Student: The target is a bacterial cyclophilin-like domain-containing protein, or possibly one domain of it, with this sequence: MDIRVTLDGRAVEADVNDSPAARDLATLLPLTLELRDFDGTERIGYPPRELTTEGAPAPVAARVGDIAYYVPWGNLALFHRDGPSASADLLVLGHIDAAPDRLAGAGRITIEAAS

The starting binder is a nanobody, numbered sequentially along its chain: QVQLVESGGGLVQPGGSLRLSCAASGSVSNIVLMGWYRQAPGEQRESVASMTLGGITNYADSVKGRFTISRDNAKNTVALQMNSLKPEDTAVYYCHALQELTVEIAEYWGQGTQVTVSS

Backbone model:
Amino acid sequence: MDIRVTLDGRAVEADVNDSPAARDLATLLPLTLELRDFDGTERIGYPPRELTTEGAPAPVAARVGDIAYYVPWGNLALFHRDGPSASADLLVLGHIDAAPDRLAGAGRITIEAAS
Amino acid sequence: QVQLVESGGGLVQPGGSLRLSCAASGSVSNIVLMGWYRQAPGEQRESVASMTLGGITNYADSVKGRFTISRDNAKNTVALQMNSLKPEDTAVYYCHALQELTVEIAEYWGQGTQVTVSS
């Protein structure tokens, strides 16, 4: 699925995978979230509703640039450092191809469908 | 700073009920998430239930249908109604909160309250 992402109003290359949670995220687009730092590792924001956990693929570890959904808190996370080991609680939805400094300093993300 | 104080733990028989409560005090504006974790001896702390400021809830699979989280945003309190308790629910239960500050999310933990389910 093709998306358009901006960080603080500037476009970045990004994609979302074909997981059920990523498709569920797509139903919320266009989406603008204010981001806050958590633990010096990730920027987090809260979508307006929870995403589905049905049909989730095998968990994978979060890496720099990943967009993920953390089920217990219901937030999106944008990782600017490598995240925790693989867990069923953390659903990787996609990837943003931007320099770590852009990711770490991001105060606002906008996600739109590209088509 | 936010301080979280739990209450309501104790000893109960299998099949019984307990109600946990947690009050947040201090600088309590913008507490965007309140919830509960638990930790049994020798195990990692695990999420049990949470509720956002907007009322969105999440539950661990092991407690769905038995536990109910509720929140009073005006009083900055969260409660966990625990029904149909099982021995495997025995743990220290911790209140957990996230506060949205200007540039970061601050995380807070209570000191914990013991729940023991035993005949």

Where on the target does it sit?

Tutor: Its CDR3 loop runs along strands carrying the target's R36, D37, F38 and I44. Its framework and all three CDRs gather around the target's P72 and W73, in a helical stretch. The structures and every effect on binding come from computation, with nothing measured in a laboratory.

Student: What does T102→S do in CDR3?

Tutor: It is predicted to be harmless. T102 makes a backbone hydrogen bond to the target's R36, whereas serine only grazes that residue, apparently at little cost. The starting design remains the running best.

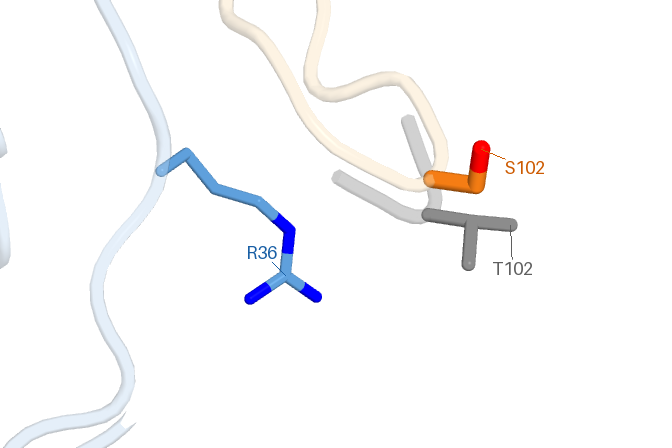
T102→S beside the target's R36, with the old side chain gray, the new one orange and target residues blue. Dashes in these pictures mark polar contacts in a single prediction; the text counts only contacts that most of the models share.

Student: And its neighbor, L101→M?

Tutor: Computed binding goes down, so leucine stays. L101 also hydrogen-bonds to the target's R36 through its backbone. The methionine design has no reliable modelled placement, and the contacts leave the drop unexplained.

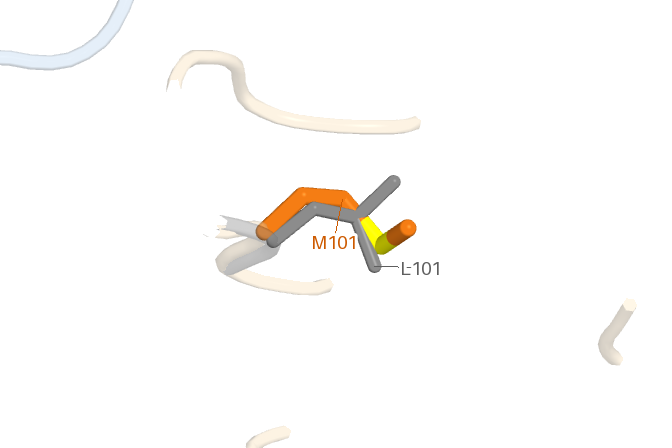
L101→M laid onto the earlier design's pose, with no target residue near enough to draw.

Student: How about T102→E with E107→Q, both in CDR3?

Tutor: The pair is predicted to be helpful and becomes the running best. E102 keeps the backbone bond to the target's R36, and Q107 rests on the target's F38 and W73, as glutamate does before it. In CDR2, N58 gains contact with the target's P72 and a hydrogen bond to the backbone of V71. Neutral glutamine may suit an aromatic surface better, but neither substitution can take the credit alone.

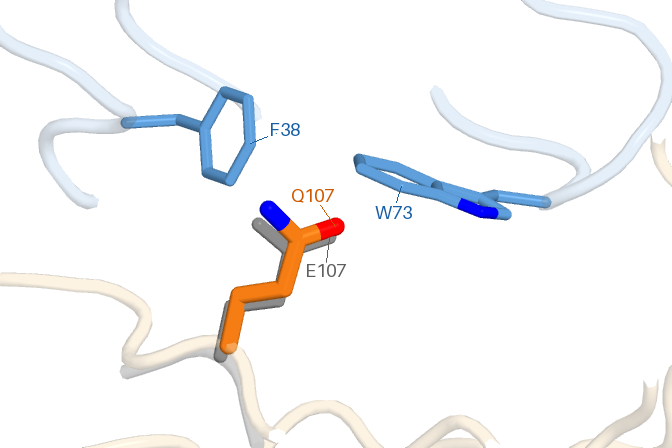
E107→Q with the target's F38 and W73.

Student: What comes of I105→D with Q107→I?

Tutor: Computed binding goes down sharply, and both are discarded. In the running best, I105 lies against the target's R36, F38 and I44 and pairs backbones with D37, while Q107 covers F38 and W73. The new design cannot be placed with confidence. Putting a charge on a largely hydrophobic patch is a plausible cause, though Q107→I may contribute.

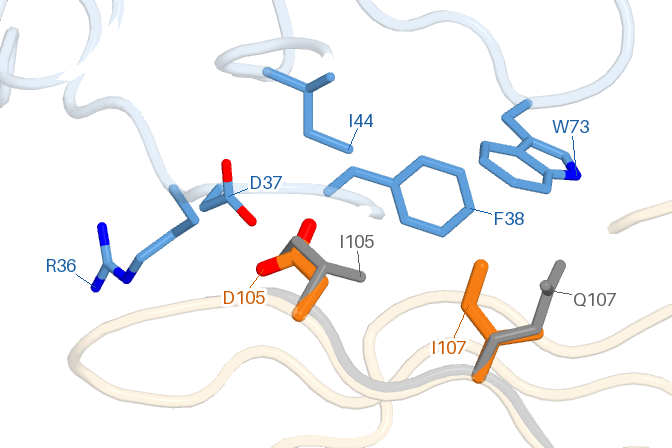
I105→D and Q107→I laid onto the earlier pose, with the target's R36, D37, F38, I44 and W73.

Student: Suppose the design has N58→D and E100→R?

Tutor: That is predicted to be very harmful, and the running best stands. N58 sits on the target's V71 and P72, and E100 in CDR3 forms a salt bridge with the target's R36. No trustworthy pose emerges, but arginine at 100 would presumably trade attraction for repulsion, while aspartate at 58 would bring charge to a nonpolar spot.

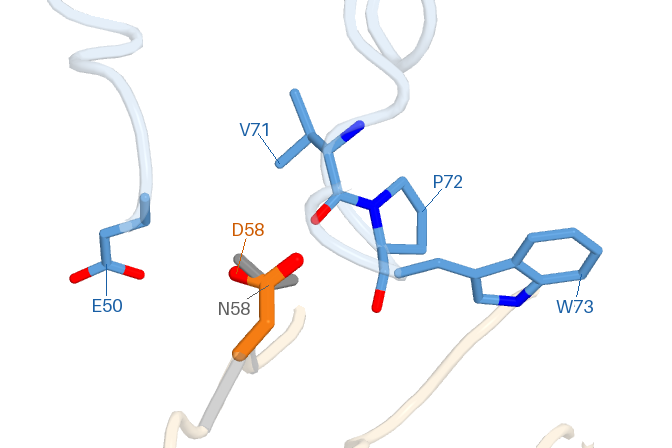
N58→D laid onto the earlier pose, with the target's E50, V71, P72 and W73.

Student: What about I56→V in CDR2 with E104→P in CDR3?

Tutor: Computed binding goes down a long way, so neither is kept. I56 leans on the target's R49, and E104 touches the target's D37 despite their like charges. The variant's placement is uncertain. Proline restricts the backbone and lacks an amide hydrogen, so it might disturb the neighboring backbone bonds to D37.

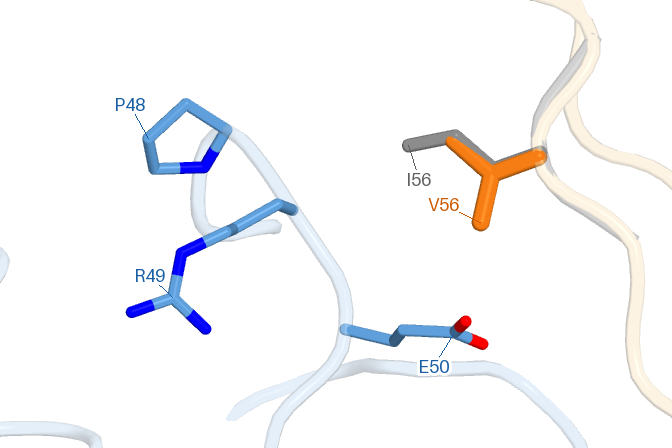
I56→V laid onto the earlier pose, with the target's P48, R49 and E50.

Student: And I56→L with I105→L?

Tutor: These are predicted to be harmful and are dropped. With no dependable pose, it is unclear what becomes of the contacts of 56 with the target's R49, or of 105 with R36, F38 and I44. Leucine is as hydrophobic as isoleucine but branches farther from the backbone, so shape may matter at one or both positions.

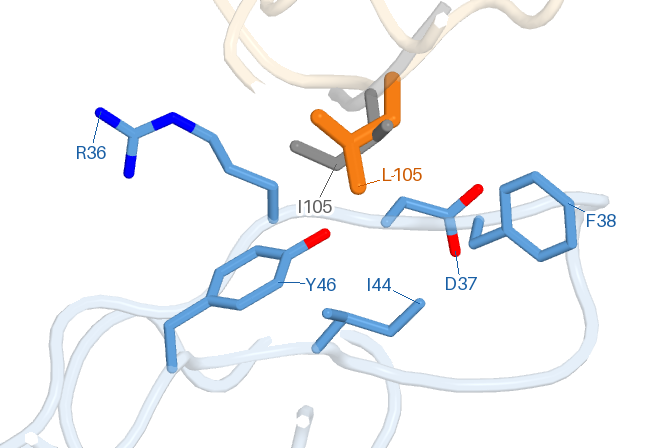
I105→L with the target's R36, D37, F38, I44 and Y46.

Student: How does L98→W fare in CDR3?

Tutor: Alone, it sends computed binding down steeply, so leucine remains. L98 is one of several binder side chains against the target's W73. The tryptophan design finds no convincing placement, perhaps because that crowded space cannot hold a double ring.

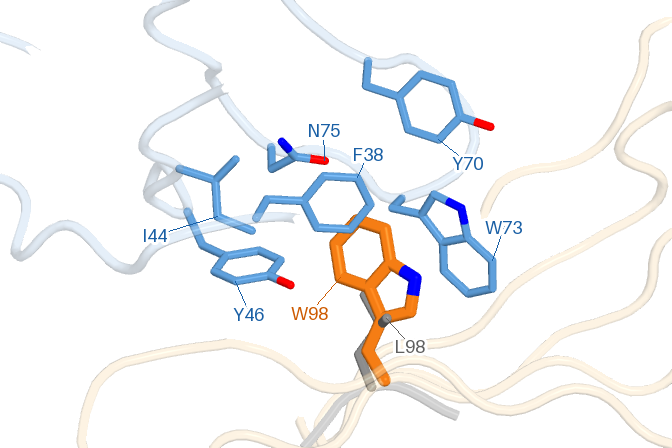
L98→W with the target's F38, I44, Y46, Y70, W73 and N75.

Student: What happens with L33→A in CDR1 and E104→K?

Tutor: The combination is predicted to be strongly harmful and is set aside. L33 presses on the target's W73, and alanine would offer much less surface. Lysine at 104 might be expected to suit the target's acidic D37, but the pose is unreliable, and any benefit cannot be separated from the loss of leucine.

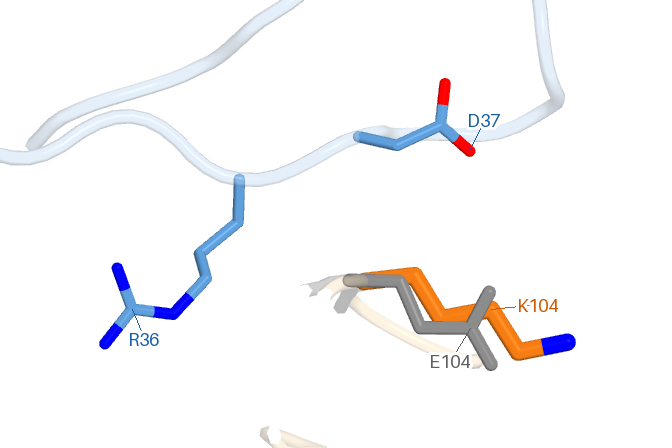
E104→K with the target's R36 and D37.

Student: What do I56→W and V103→T do?

Tutor: Computed binding goes up greatly, making this the running best. Where I56 meets the target's R49, W56 spreads over the target's E50, P72, W73 and G74 and hydrogen-bonds to E50. T103 keeps valine's backbone pairing with the target's D37. The binder's framework Y37 gains a hydrogen bond to the target's Y70, while the binder's N58 loses its bond to V71. Tryptophan's broad ring and hydrogen-bond donor are the likelier explanation, although no design isolates it.

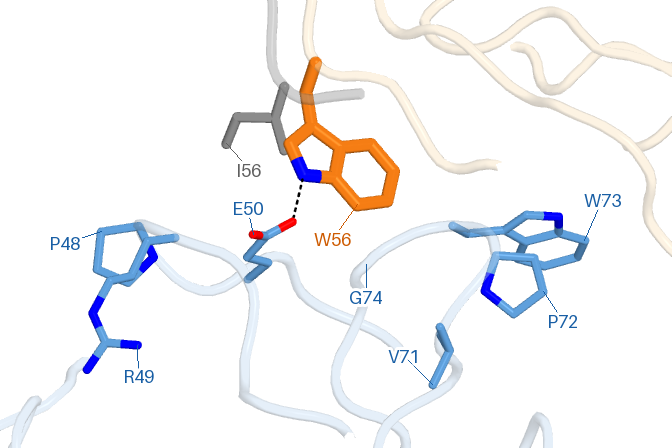
I56→W with the target's P48, R49, E50, V71, P72, W73 and G74.

Student: From there, what about E100→Q with T103→R?

Tutor: They are predicted to be harmful, and neither carries forward. Q100 still touches the target's R36, but without a charge it forms no salt bridge. R103 retains the backbone pairing with the target's D37. That points to the lost bridge, though an added positive charge near R36 could also count.

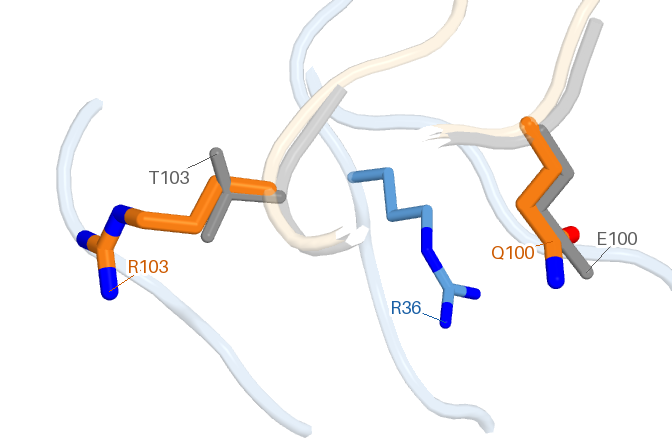
T103→R and E100→Q with the target's R36.

Student: What does L101→M do on this running best?

Tutor: Here it is predicted to be harmless, with no gain to displace leucine. M101 holds the same backbone bond to the target's R36. The substitution's effect therefore seems to depend on the rest of the design; perhaps the improved interface tolerates it better.

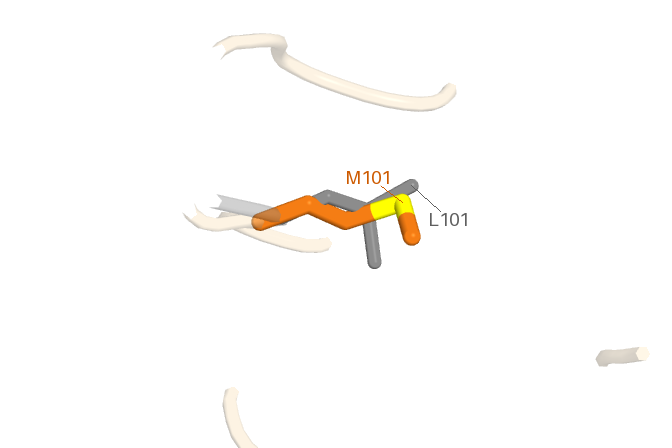
L101→M, with no target residue close enough to show.

Student: And N58→S with I105→V?

Tutor: Computed binding goes down, leaving the running best unchanged. S58 still reaches the target's P72 but no longer V71. V105 keeps all of isoleucine's partners, while the binder's Q107 slips off the target's W73. Both new side chains are smaller, so looser packing is a reasonable guess.

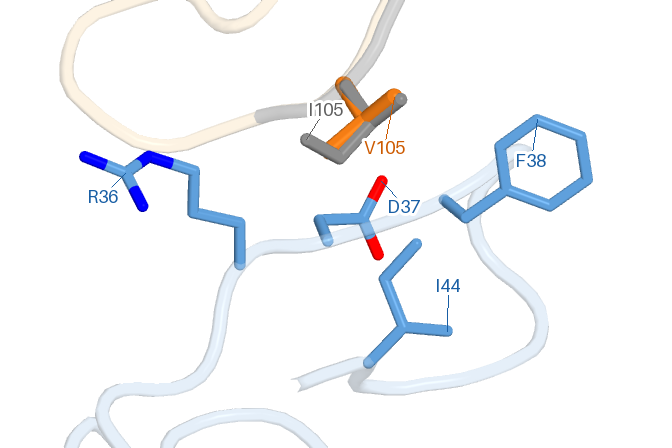
I105→V with the target's R36, D37, F38 and I44.

Student: How do N58→W and T103→Y compare?

Tutor: Computed binding holds about level, and they are not adopted. W58 covers the target's V71 and P72 much as asparagine does, and Y103 keeps the backbone pairing with the target's D37. The binder's Y37 loses its bond to the target's Y70, and Q107 leaves W73. There seems to be room for large rings at these positions, but no net reward.

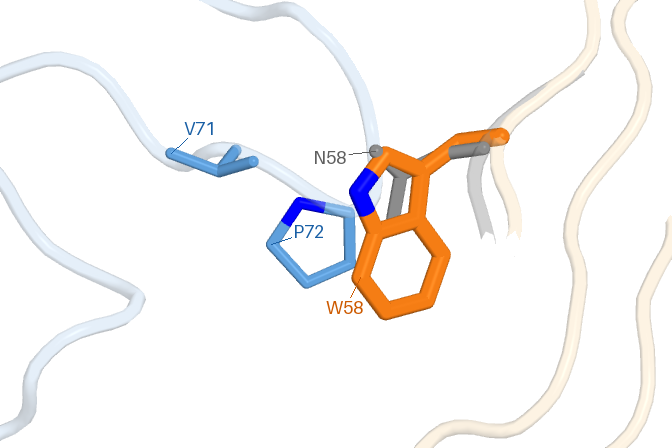
N58→W with the target's V71 and P72.

Student: What about S50→N in CDR2 with Q107→G?

Tutor: This design is predicted to be severely harmful and goes no further. The binder's S50 hydrogen-bonds to the backbone of the target's P72, and Q107 lies on the target's F38 and W73. Without a credible pose I can only infer that asparagine is too long for serine's place, or that glycine uncovers the aromatic rings and loosens the loop.

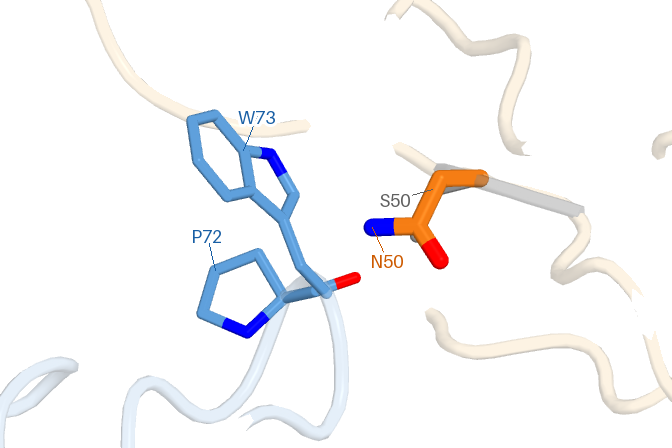
S50→N laid onto the earlier pose, with the target's P72 and W73.

Student: And E104→D by itself?

Tutor: It is predicted to be harmless, and glutamate stays. The shorter aspartate no longer rests against the target's D37, though the like charges remain close. That side-chain contact appears to contribute little.

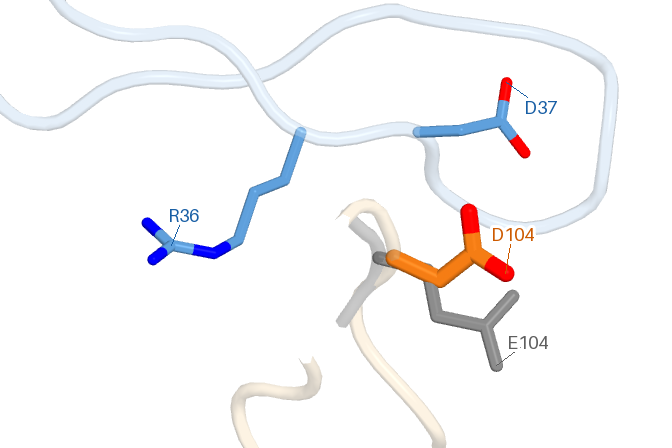
E104→D with the target's R36 and D37.

Student: What is the effect of L33→S with I105→A?

Tutor: Computed binding goes down, so the running best holds. S33 merely brushes the target's P72 and W73. A105 keeps the backbone pairing with the target's D37 and touches I44, but loses R36 and F38. Elsewhere, the binder's W56 comes away from P72, W73 and G74. The binder's L98 now reaches the target's F38, and E100 contacts and hydrogen-bonds to the target's Y46, but these gains apparently cannot replace the lost hydrophobic packing.

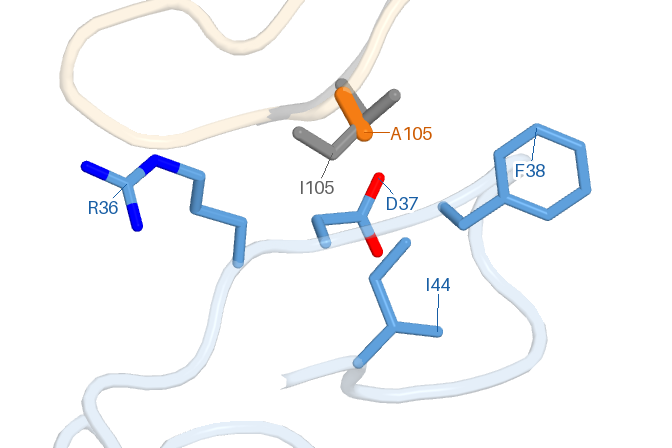
I105→A with the target's R36, D37, F38 and I44.

Student: How about L33→V with E100→Y?

Tutor: Together they are predicted to be highly harmful, and both are left behind. The model cannot settle on a pose. Valine would have less reach than leucine toward the target's W73, and tyrosine cannot form glutamate's salt bridge with the target's R36. Either loss could be responsible.

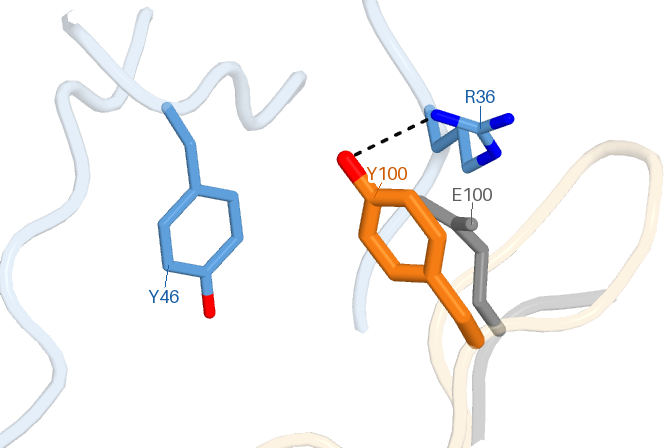
E100→Y with the target's R36 and Y46.

Student: What does V32→I do in CDR1?

Tutor: Computed binding goes up, and it becomes the running best. V32 has no steady contact with the target, whereas I32 packs against the target's Y46. The extra carbon probably gives just enough reach to meet that ring.

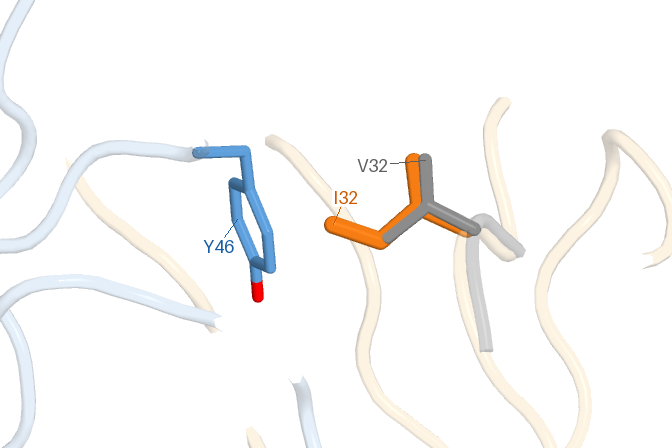
V32→I with the target's Y46.

Student: Which design is best overall?

Tutor: That one, carrying V32→I, I56→W, T102→E, V103→T and E107→Q. Its interface is modelled with confidence, and its predicted binding is far better than at the start. Its sequence is: QVQLVESGGGLVQPGGSLRLSCAASGSVSNIILMGWYRQAPGEQRESVASMTLGGWTNYADSVKGRFTISRDNAKNTVALQMNSLKPEDTAVYYCHALQELETEIAQYWGQGTQVTVSS

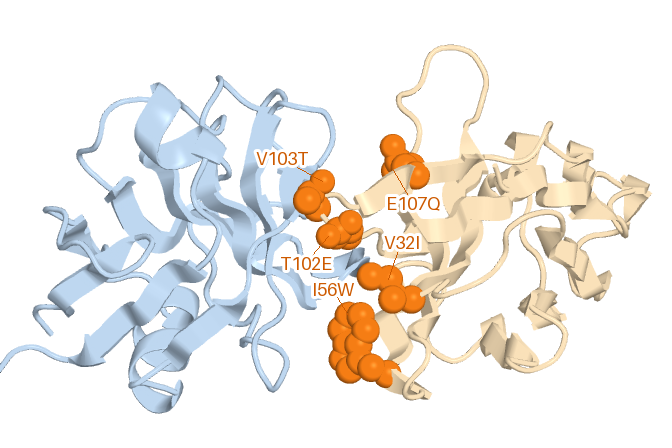
The whole final complex, with the target pale blue, the binder pale orange and side chains that differ from the start as orange spheres.

Student: So what does this target want from a binder?

Tutor: The predictions favor close packing around the target's P72 and W73. The binder's L33, H96 and L98 lie on W73, and Y37 hydrogen-bonds to it and to Y70. The small S47 and S50 meet P72, with N58 alongside. Tryptophan at 56 extends this patch to the target's E50, and isoleucine at 32 reaches the target's Y46.

Along the strands, they favor a negative charge at binder position 100 for the target's R36, isoleucine at 105 against F38 and I44, and glutamine at 107 on F38. Positions 101 to 103 bond through the backbone and accept some side-chain variety, and 104 takes either acidic residue.

They disfavor tryptophan at 98. Designs that shrink L33, replace I105, remove the charge of E100, put proline or lysine at 104, or change S50 together with Q107 also fare worse, though all those substitutions come in pairs, so their individual costs remain uncertain.